Engineer: The target is a DUF4286 domain-containing protein from Planctomycetota, with this sequence: MGIDGLHLDPGDDRHRNTKCRIRRLMTYRYTVRAFFEHEGVADEWVRWLQEGHCREVLDGGARSAEILEIEDVENGFEVRYDFPDKAGFERYERTHAPSLREEGLARFPTERGITYERACGCVIHVEG

The starting minibinder is: VTVEELKKIDFSKMSKDERYALAKENPLTFNEYFRQRGAGFRPNSLRGFSPEEQDIYQYMAAQ

Backbone model:
């Protein structure tokens, strides 16, 4: 299967290939959610993100990091890291994520009453 | 390590540290492993995963 450049190969524009190539060039969002049994632990975690960890993810190639408190969920938070493209996220996953996860889990293991969730995906549309 | 090789591993025979080390060394492989099996934000998305696999997922999701 040939990988064609975005809109640069006029003779080979198949549905699946075109969609895949366009999505590889789009912003890639890594999202983490965390839910805490204890408000004090949640406060520590949020502060840790604000005071350094988000910066480390930016140093790892993310172009933005956002923390939100989830409405109607007691002690629930979501963090969104946008990478320039999927390859950028994959480089982060290989080169930065392992040590950052080790540090984060050492400070905030699930035994402190924490449940983590994650999802990844392309940002396929922005309005604004 | 490949996703097909991960499917053959009995994680219950590995220590917690051994499981985390494997995930640390193979982050993209574990990303795909969990993605193929539907782990995510859906309710009960980890149903059908062993306790050991869920523990690895928590490691991967801990930032």
């Amino acid at each position: 299967m040939g990988i064609d450049g975005l809109h640069l190969d006029p003779g080979d524009d198949r549905h699946r290939n075109t969609k895949c190539r366009i999505r590889r060039l789009m912003t890639y969002r890594y999202t983490v959610r965390a839910f805490f049994e204890h408000e004090g632990v949640a406060d520590e975690w949020v502060r840790w993100l604000q005071e350094g960890h988000c910066r480390e993810v930016l140093d790892g190639g993310a172009r933005s990091a956002e923390i939100l408190e989830i409405e109607d969920v007691e002690n629930g938070f979501e963090v969104r890291y946008d990478f320039p493209d999927k390859a950028g996220f994959e480089r982060y996953e290989r080169t930065h994520a392992p040590s950052l996860r080790e540090e984060g889990l050492a400070r905030f293991p699930t035994e402190r009453g924490i449940t983590y969730e994650r999802a990844c995906g392309c940002v396929i549309h922005v309005e604004g | 390590v490949t996703v097909e090789e991960l499917k053959k591993i009995d994680f219950s025979k590995m220590s917690k540290d051994e499981r985390y080390a494997l995930a640390k060394e193979n982050p993209l492989t574990f990303n795909e492993y969990f993605r193929q099996r539907g782990a995510g934000f859906r309710p009960n998305s980890l149903r059908g995963f062993s306790p050991e696999e869920q523990d690895i997922y928590q490691y991967m999701a801990a930032q």

Analyst: Every structure and change in binding discussed here is a computed prediction, not a measurement.

Engineer: The first trial is P27->S, at a proline in the binder's third helix that rests against target E93. Assume it is introduced. Is binding predicted to drop?

Analyst: Yes, it is predicted to drop, and no reliable bound structure emerges. Serine may lack the rigidity or packing surface of the ring. The starting design remains the template, the best so far, on which each trial builds.

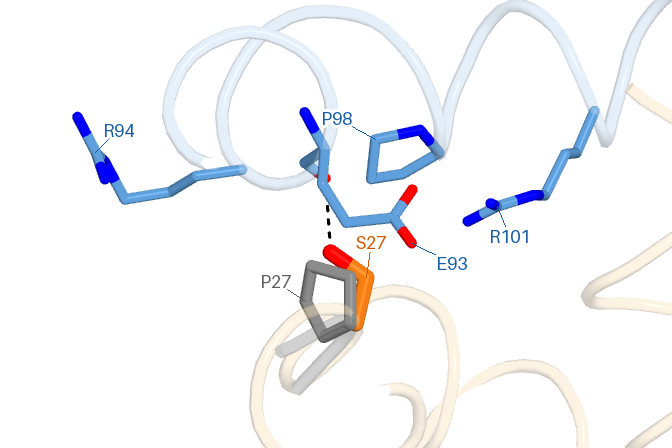
P27->S, with the old side chain gray, the new one orange, and target E93, R94, P98 and R101 blue. In every panel, a dashed line is a polar contact in that particular model; a bond that most other predictions lack is treated as absent in the text.

Engineer: Next come N31->Q, F41->Y, Q58->F and Q63->A. Binder N31 hydrogen-bonds to target E93 and R118, and F41 covers target strand residues including T31 and R33. Binder Q58 and Q63 hydrogen-bond to the target's Y116 backbone and Y81, respectively. Does the set favour binding or disfavour it?

Analyst: The prediction disfavours it, leaving the binder's placement uncertain. Neither phenylalanine nor alanine can make glutamine's side-chain hydrogen bonds, which may matter, but no single mutation can be blamed.

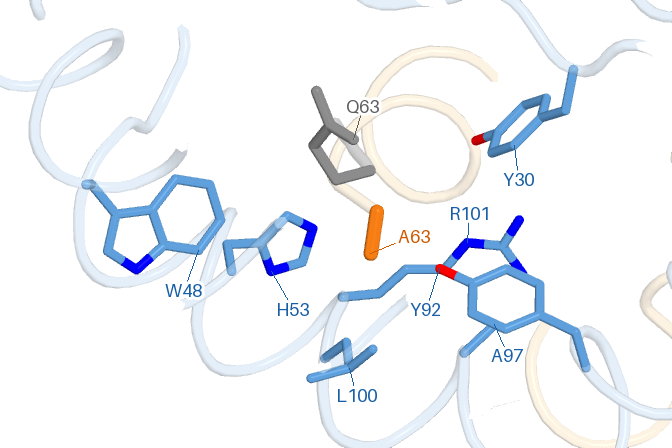
Q63->A, shown with target residues including H53, Y92 and R101.

Engineer: Take K24->L, Q58->P, Y59->R and Q63->K. Besides changing those same glutamines, this replaces binder K24, salt-bridged to target E102, and binder Y59, lying against target R101 and L105. Does it bind better?

Analyst: No, predicted binding is far worse, with no dependable docking. Leucine cannot keep the salt bridge, proline may distort the binder's fourth helix, and the added positive charges could repel target R101. Their effects cannot be separated here.

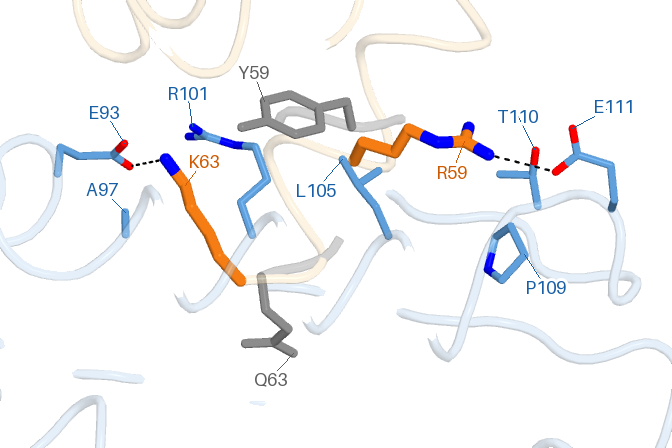
Q63->K and Y59->R, with target residues including E93, R101 and L105.

Engineer: Binder M60 nestles against target R101 and R118, and its backbone hydrogen-bonds to both and to target Y30. How would M60->K change the interaction?

Analyst: It is expected to weaken it. The new contacts are unresolved, but a positive side chain beside two arginines would plausibly be repelled.

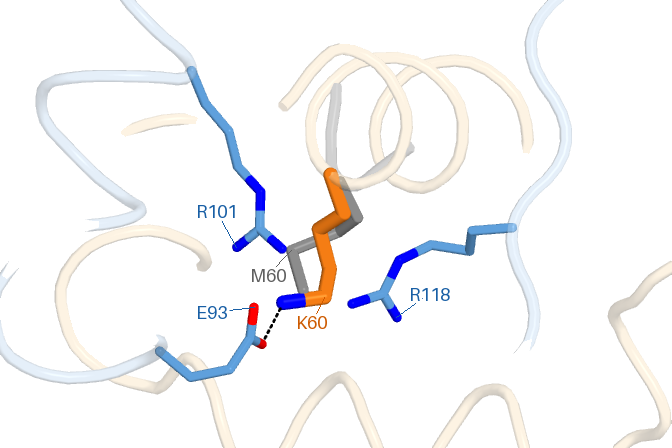
M60->K, with target E93, R101 and R118.

Engineer: Binder P27 touches target E93, and Y57 hydrogen-bonds to the backbone of target R118. Binder Y59 and A62 both contact target L105. Predict the outcome of P27->K, Y57->F, Y59->L and A62->R on complex formation.

Analyst: It is predicted to be strongly disfavoured, and the binder finds no convincing position. Phenylalanine lacks tyrosine's hydrogen-bonding hydroxyl, and arginine brings charge to a largely nonpolar patch. Either could contribute, as could the other mutations.

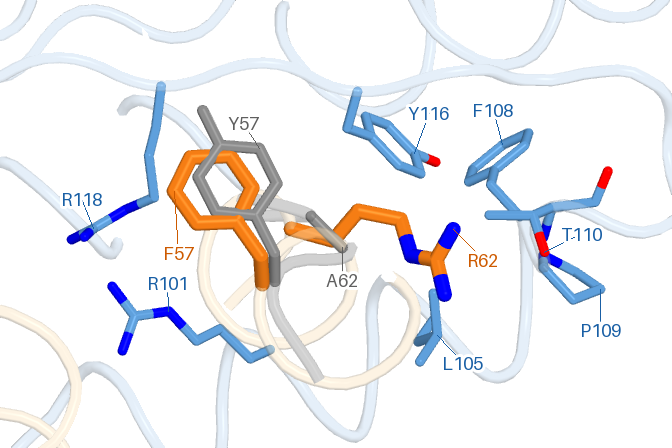
A62->R and Y57->F laid onto the earlier design's pose, with target residues including L105, Y116 and R118.

Engineer: Assume K24->D, L28->K, Y57->M and Y59->H go in together. Binder K24 pairs with target E102, L28 leans on target E90, E93 and R94, and the tyrosines meet target R118 and R101, respectively. Is binding predicted to drop?

Analyst: Yes, sharply, with no trustworthy arrangement to inspect. Aspartate could turn attraction to target E102 into repulsion, and replacing the tyrosines probably costs packing, though neither effect is isolated.

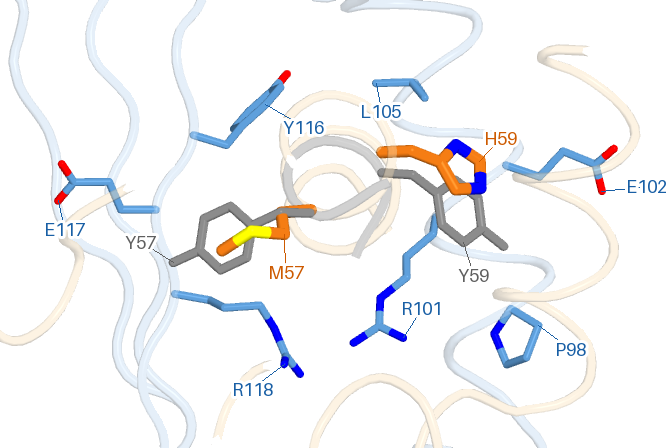
Y57->M and Y59->H laid onto the earlier design's pose, with target residues including R101, L105 and R118.

Engineer: Back to binder M60, beside target R101 and R118. Does M60->Y favour binding or disfavour it?

Analyst: It is predicted to disfavour it, and the bound geometry is unclear. A rigid ring may not fit where flexible methionine can bend along the arginines.

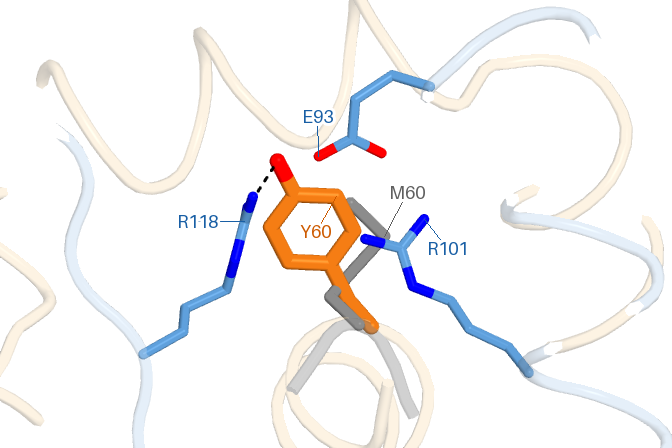
M60->Y, with target E93, R101 and R118.

Engineer: Does M60->Q, against those same target arginines, make the binder bind better?

Analyst: No, computed binding is worse, again without a settled structure. Glutamine is neutral, flexible and similar in size, so charge and bulk cannot be the whole story. With lysine and tyrosine also losing, the site seems to prefer a chain that is both pliable and nonpolar.

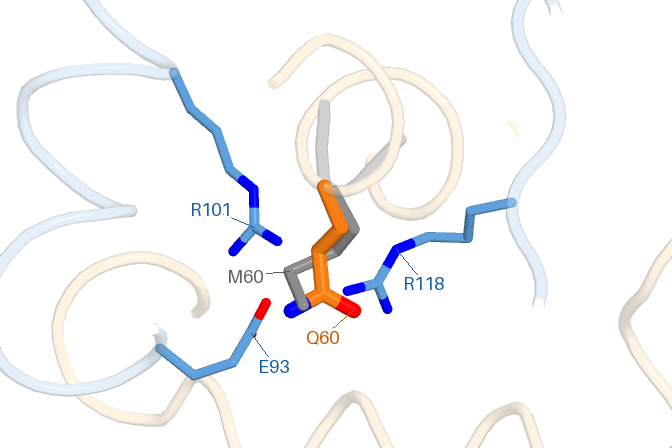
M60->Q, with target E93, R101 and R118.

Engineer: L28, in the binder's third helix, sits against a target helix at E90, E93 and R94. How would L28->P change the interaction?

Analyst: It would weaken it, according to the prediction, which cannot place the binder with confidence. Proline has less reach than leucine and may also alter the local backbone.

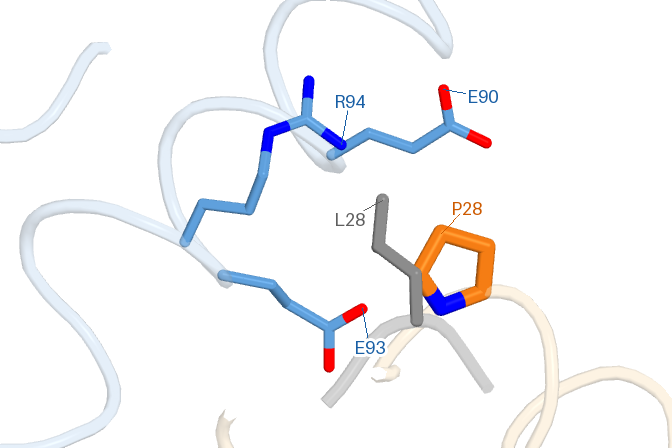
L28->P, with target E90, E93 and R94.

Engineer: That leucine's target neighbours are all charged. Predict the outcome of L28->E on complex formation.

Analyst: It is predicted to be disfavoured. The glutamate forms a salt bridge with target R94 but lies close to negative target E90. Binder K24 also loses its bridge to target E102, and M60 its packing against target R101. Leucine may suit this mixed patch because it covers the carbon portions of those side chains without repelling any.

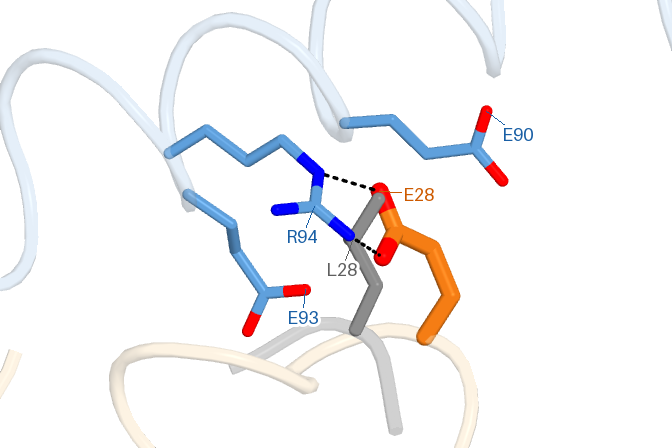
L28->E, with target E90, E93 and R94.

Engineer: A62, in the binder's tail, touches target L105 and Y116. Assume A62->I is introduced. Is binding predicted to drop?

Analyst: No, it is predicted to rise, and this becomes the template. Isoleucine keeps those contacts and reaches target G104, although binder A61 loses contact with target E117. The larger nonpolar side chain probably fills space that alanine leaves between the target's helix and strand.

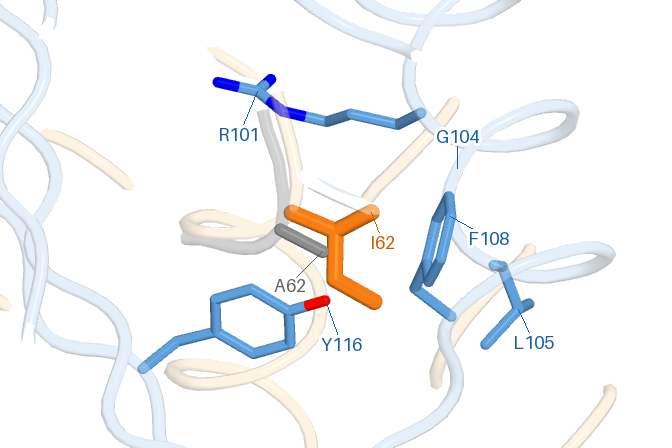
A62->I, with target residues including G104, L105 and Y116.

Engineer: F41, in a binder loop, spreads across target T31, R33, E117, R118 and A119. Does F41->V favour binding or disfavour it?

Analyst: The prediction disfavours it. Valine makes no lasting contact with the target, and binder Y57 loses its packing against target E117. Being nonpolar is apparently insufficient here, as this strand surface seems to need the ring's reach and breadth.

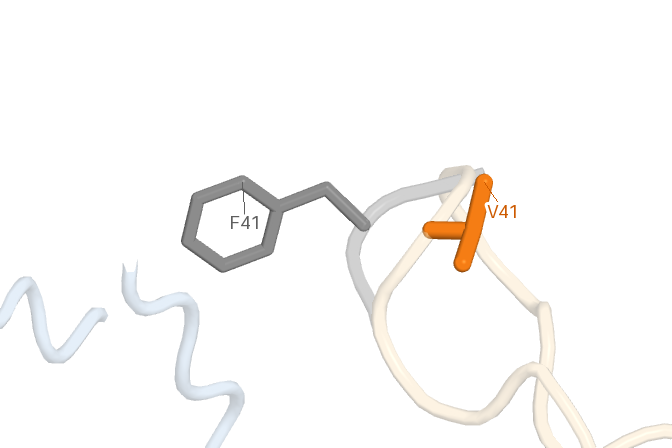
F41->V, with the old binder laid onto the new pose and no target residue close enough to draw.

Engineer: In this template, binder Q63 touches target V32 and hydrogen-bonds to target H53 and Y81, while its backbone bonds to target Y92. Does Q63->W improve binding?

Analyst: No, modelled binding is worse. Tryptophan contacts a broad, largely nonpolar set of target residues, including Y30, V57, F83, F89 and L100, and its backbone bonds to target H53. But the original hydrogen bonds are gone, which suggests that matching polar partners matters more here than adding contact area.

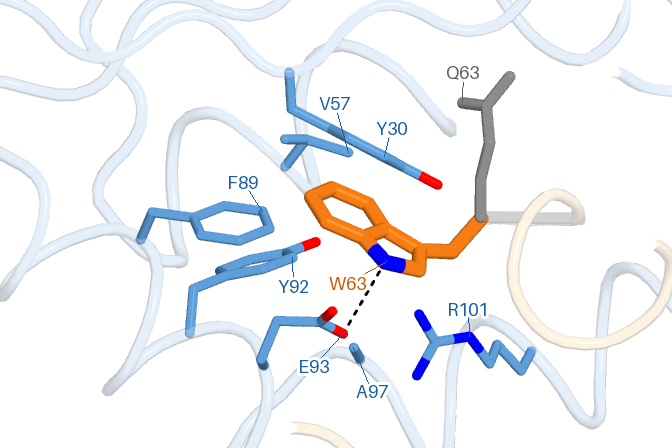
Q63->W, with target residues including Y30, V57, F89 and Y92.

Engineer: K24, in the binder's second helix, now rests against target P98 and E102 without the earlier salt bridge. How would K24->H change the interaction?

Analyst: It is predicted to strengthen it, so H24 joins I62 in the template. Histidine keeps both neighbours and adds a hydrogen bond to target E102. Its compact ring may present a polar group more steadily than a long, mobile lysine does.

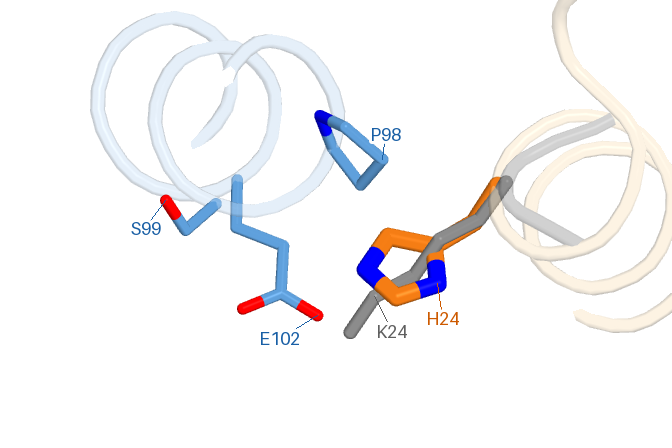
K24->H, with target P98, S99 and E102.

Engineer: One turn away, binder Y20 lies against target L105. Predict the outcome of Y20->R on complex formation.

Analyst: It is predicted to be disfavoured. Arginine only grazes target L105, and the backbone of binder M60 loses its hydrogen bond to target Y30. An aromatic face is probably a better cover for leucine than a charged chain.

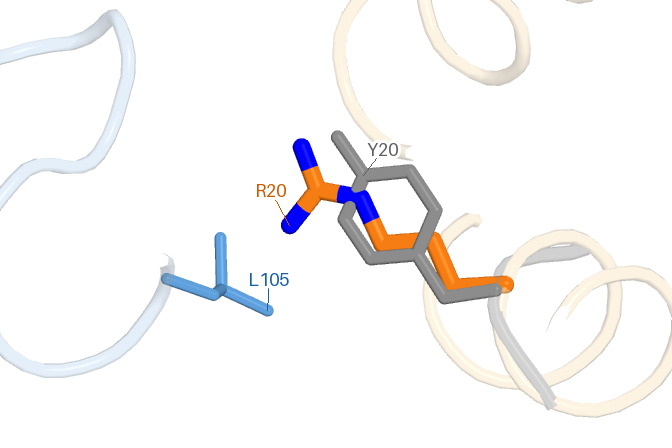
Y20->R, with target L105.

Engineer: Assume K13->A, K16->R, N31->D and I56->L are combined. Binder K13 and I56 have no persistent target contacts, K16 forms a salt bridge with target E111, and N31 hydrogen-bonds to target E93 and R118. Is binding predicted to drop?

Analyst: No, it is predicted to rise, and all four enter the template. Binder R16 keeps the bridge to target E111, while D31 makes one with target R118 despite lying near negative target E93. Binder A13 and L56 stay off the interface. Elsewhere, binder P27 gains contact with target P98, A61 with target E117, and Q63 regains a hydrogen bond to target H53. The new charge pair may help, but the credit belongs to the set.

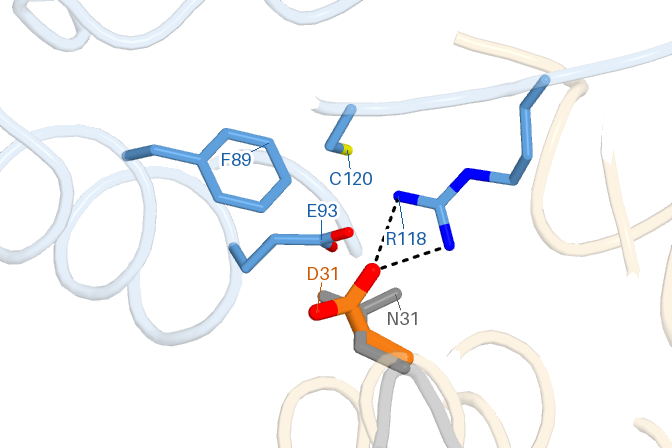
N31->D, with target F89, E93, R118 and C120.

Engineer: Consider H24->Q, D31->K, Y59->W and Q63->V. Binder H24 touches target P98 and E102, D31 pairs with target R118, Y59 lies along target R101 and L105, and Q63 hydrogen-bonds to target H53 and Y81. Does the set favour binding or disfavour it?

Analyst: It is predicted to disfavour it heavily. Binder Q24 hydrogen-bonds to the target's R101 and P98 backbone, K31 bonds to target Y28, and W59 keeps tyrosine's packing partners. However, the salt bridge to target R118 and the hydrogen bonds to target H53 and Y81 disappear, as does binder M60's backbone bond to target Y30. Those losses may outweigh the gains, though no mutation is tested alone.

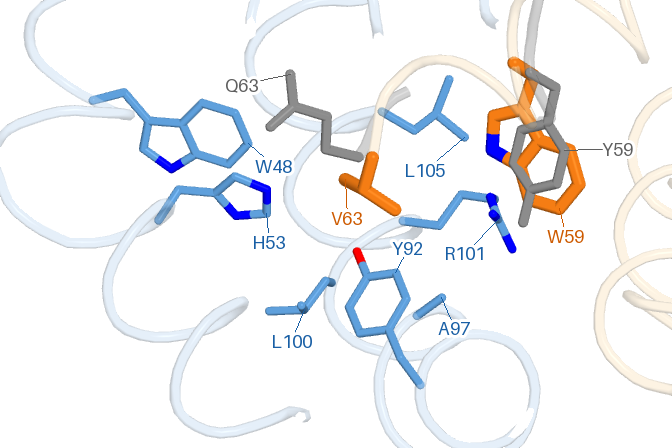
Q63->V and Y59->W, with target residues including H53, Y92, R101 and L105.

Engineer: Which design is best overall?

Analyst: The one carrying A62->I, K24->H and the set K13->A, K16->R, N31->D and I56->L. Its predicted binding is far better than the starting design's, and its interface is modelled with confidence.

Its sequence is: VTVEELKKIDFSAMSRDERYALAHENPLTFDEYFRQRGAGFRPNSLRGFSPEEQDLYQYMAIQ

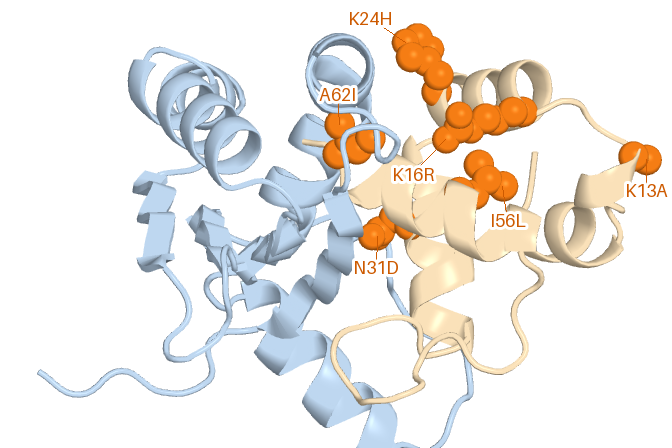
The whole final complex, with the target pale blue, the binder pale orange, and side chains that differ from the start as orange spheres.

Engineer: What does this target want from a binder?

Analyst: The predictions favour an interface centred on the binder's fourth helix and tail. That means flexible, nonpolar M60 beside target R101 and R118, a larger hydrophobic residue such as I62 against target L105 and Y116, and polar Q63 bonding to target H53 and Y81. Binder Y57, Q58 and Y59 add packing and hydrogen bonds, though they are only changed in combinations.

Around that core, they favour binder aromatics at 41, over the target's strands, and at 20, over target L105. Along the target's helical surface they favour binder H24, P27 and L28. Binder R16 and D31 offer opposite charges to target E111 and R118, but are supported only as part of a group.

The changes to avoid in the binder are swapping those aromatics for a small residue at 41 or a charged one at 20, putting a polar or bulky side chain at 60, and introducing serine at 27 or proline or glutamate at 28. Trading Q63's hydrogen bonds for bulk is also predicted to lose, even when the replacement touches more of the target.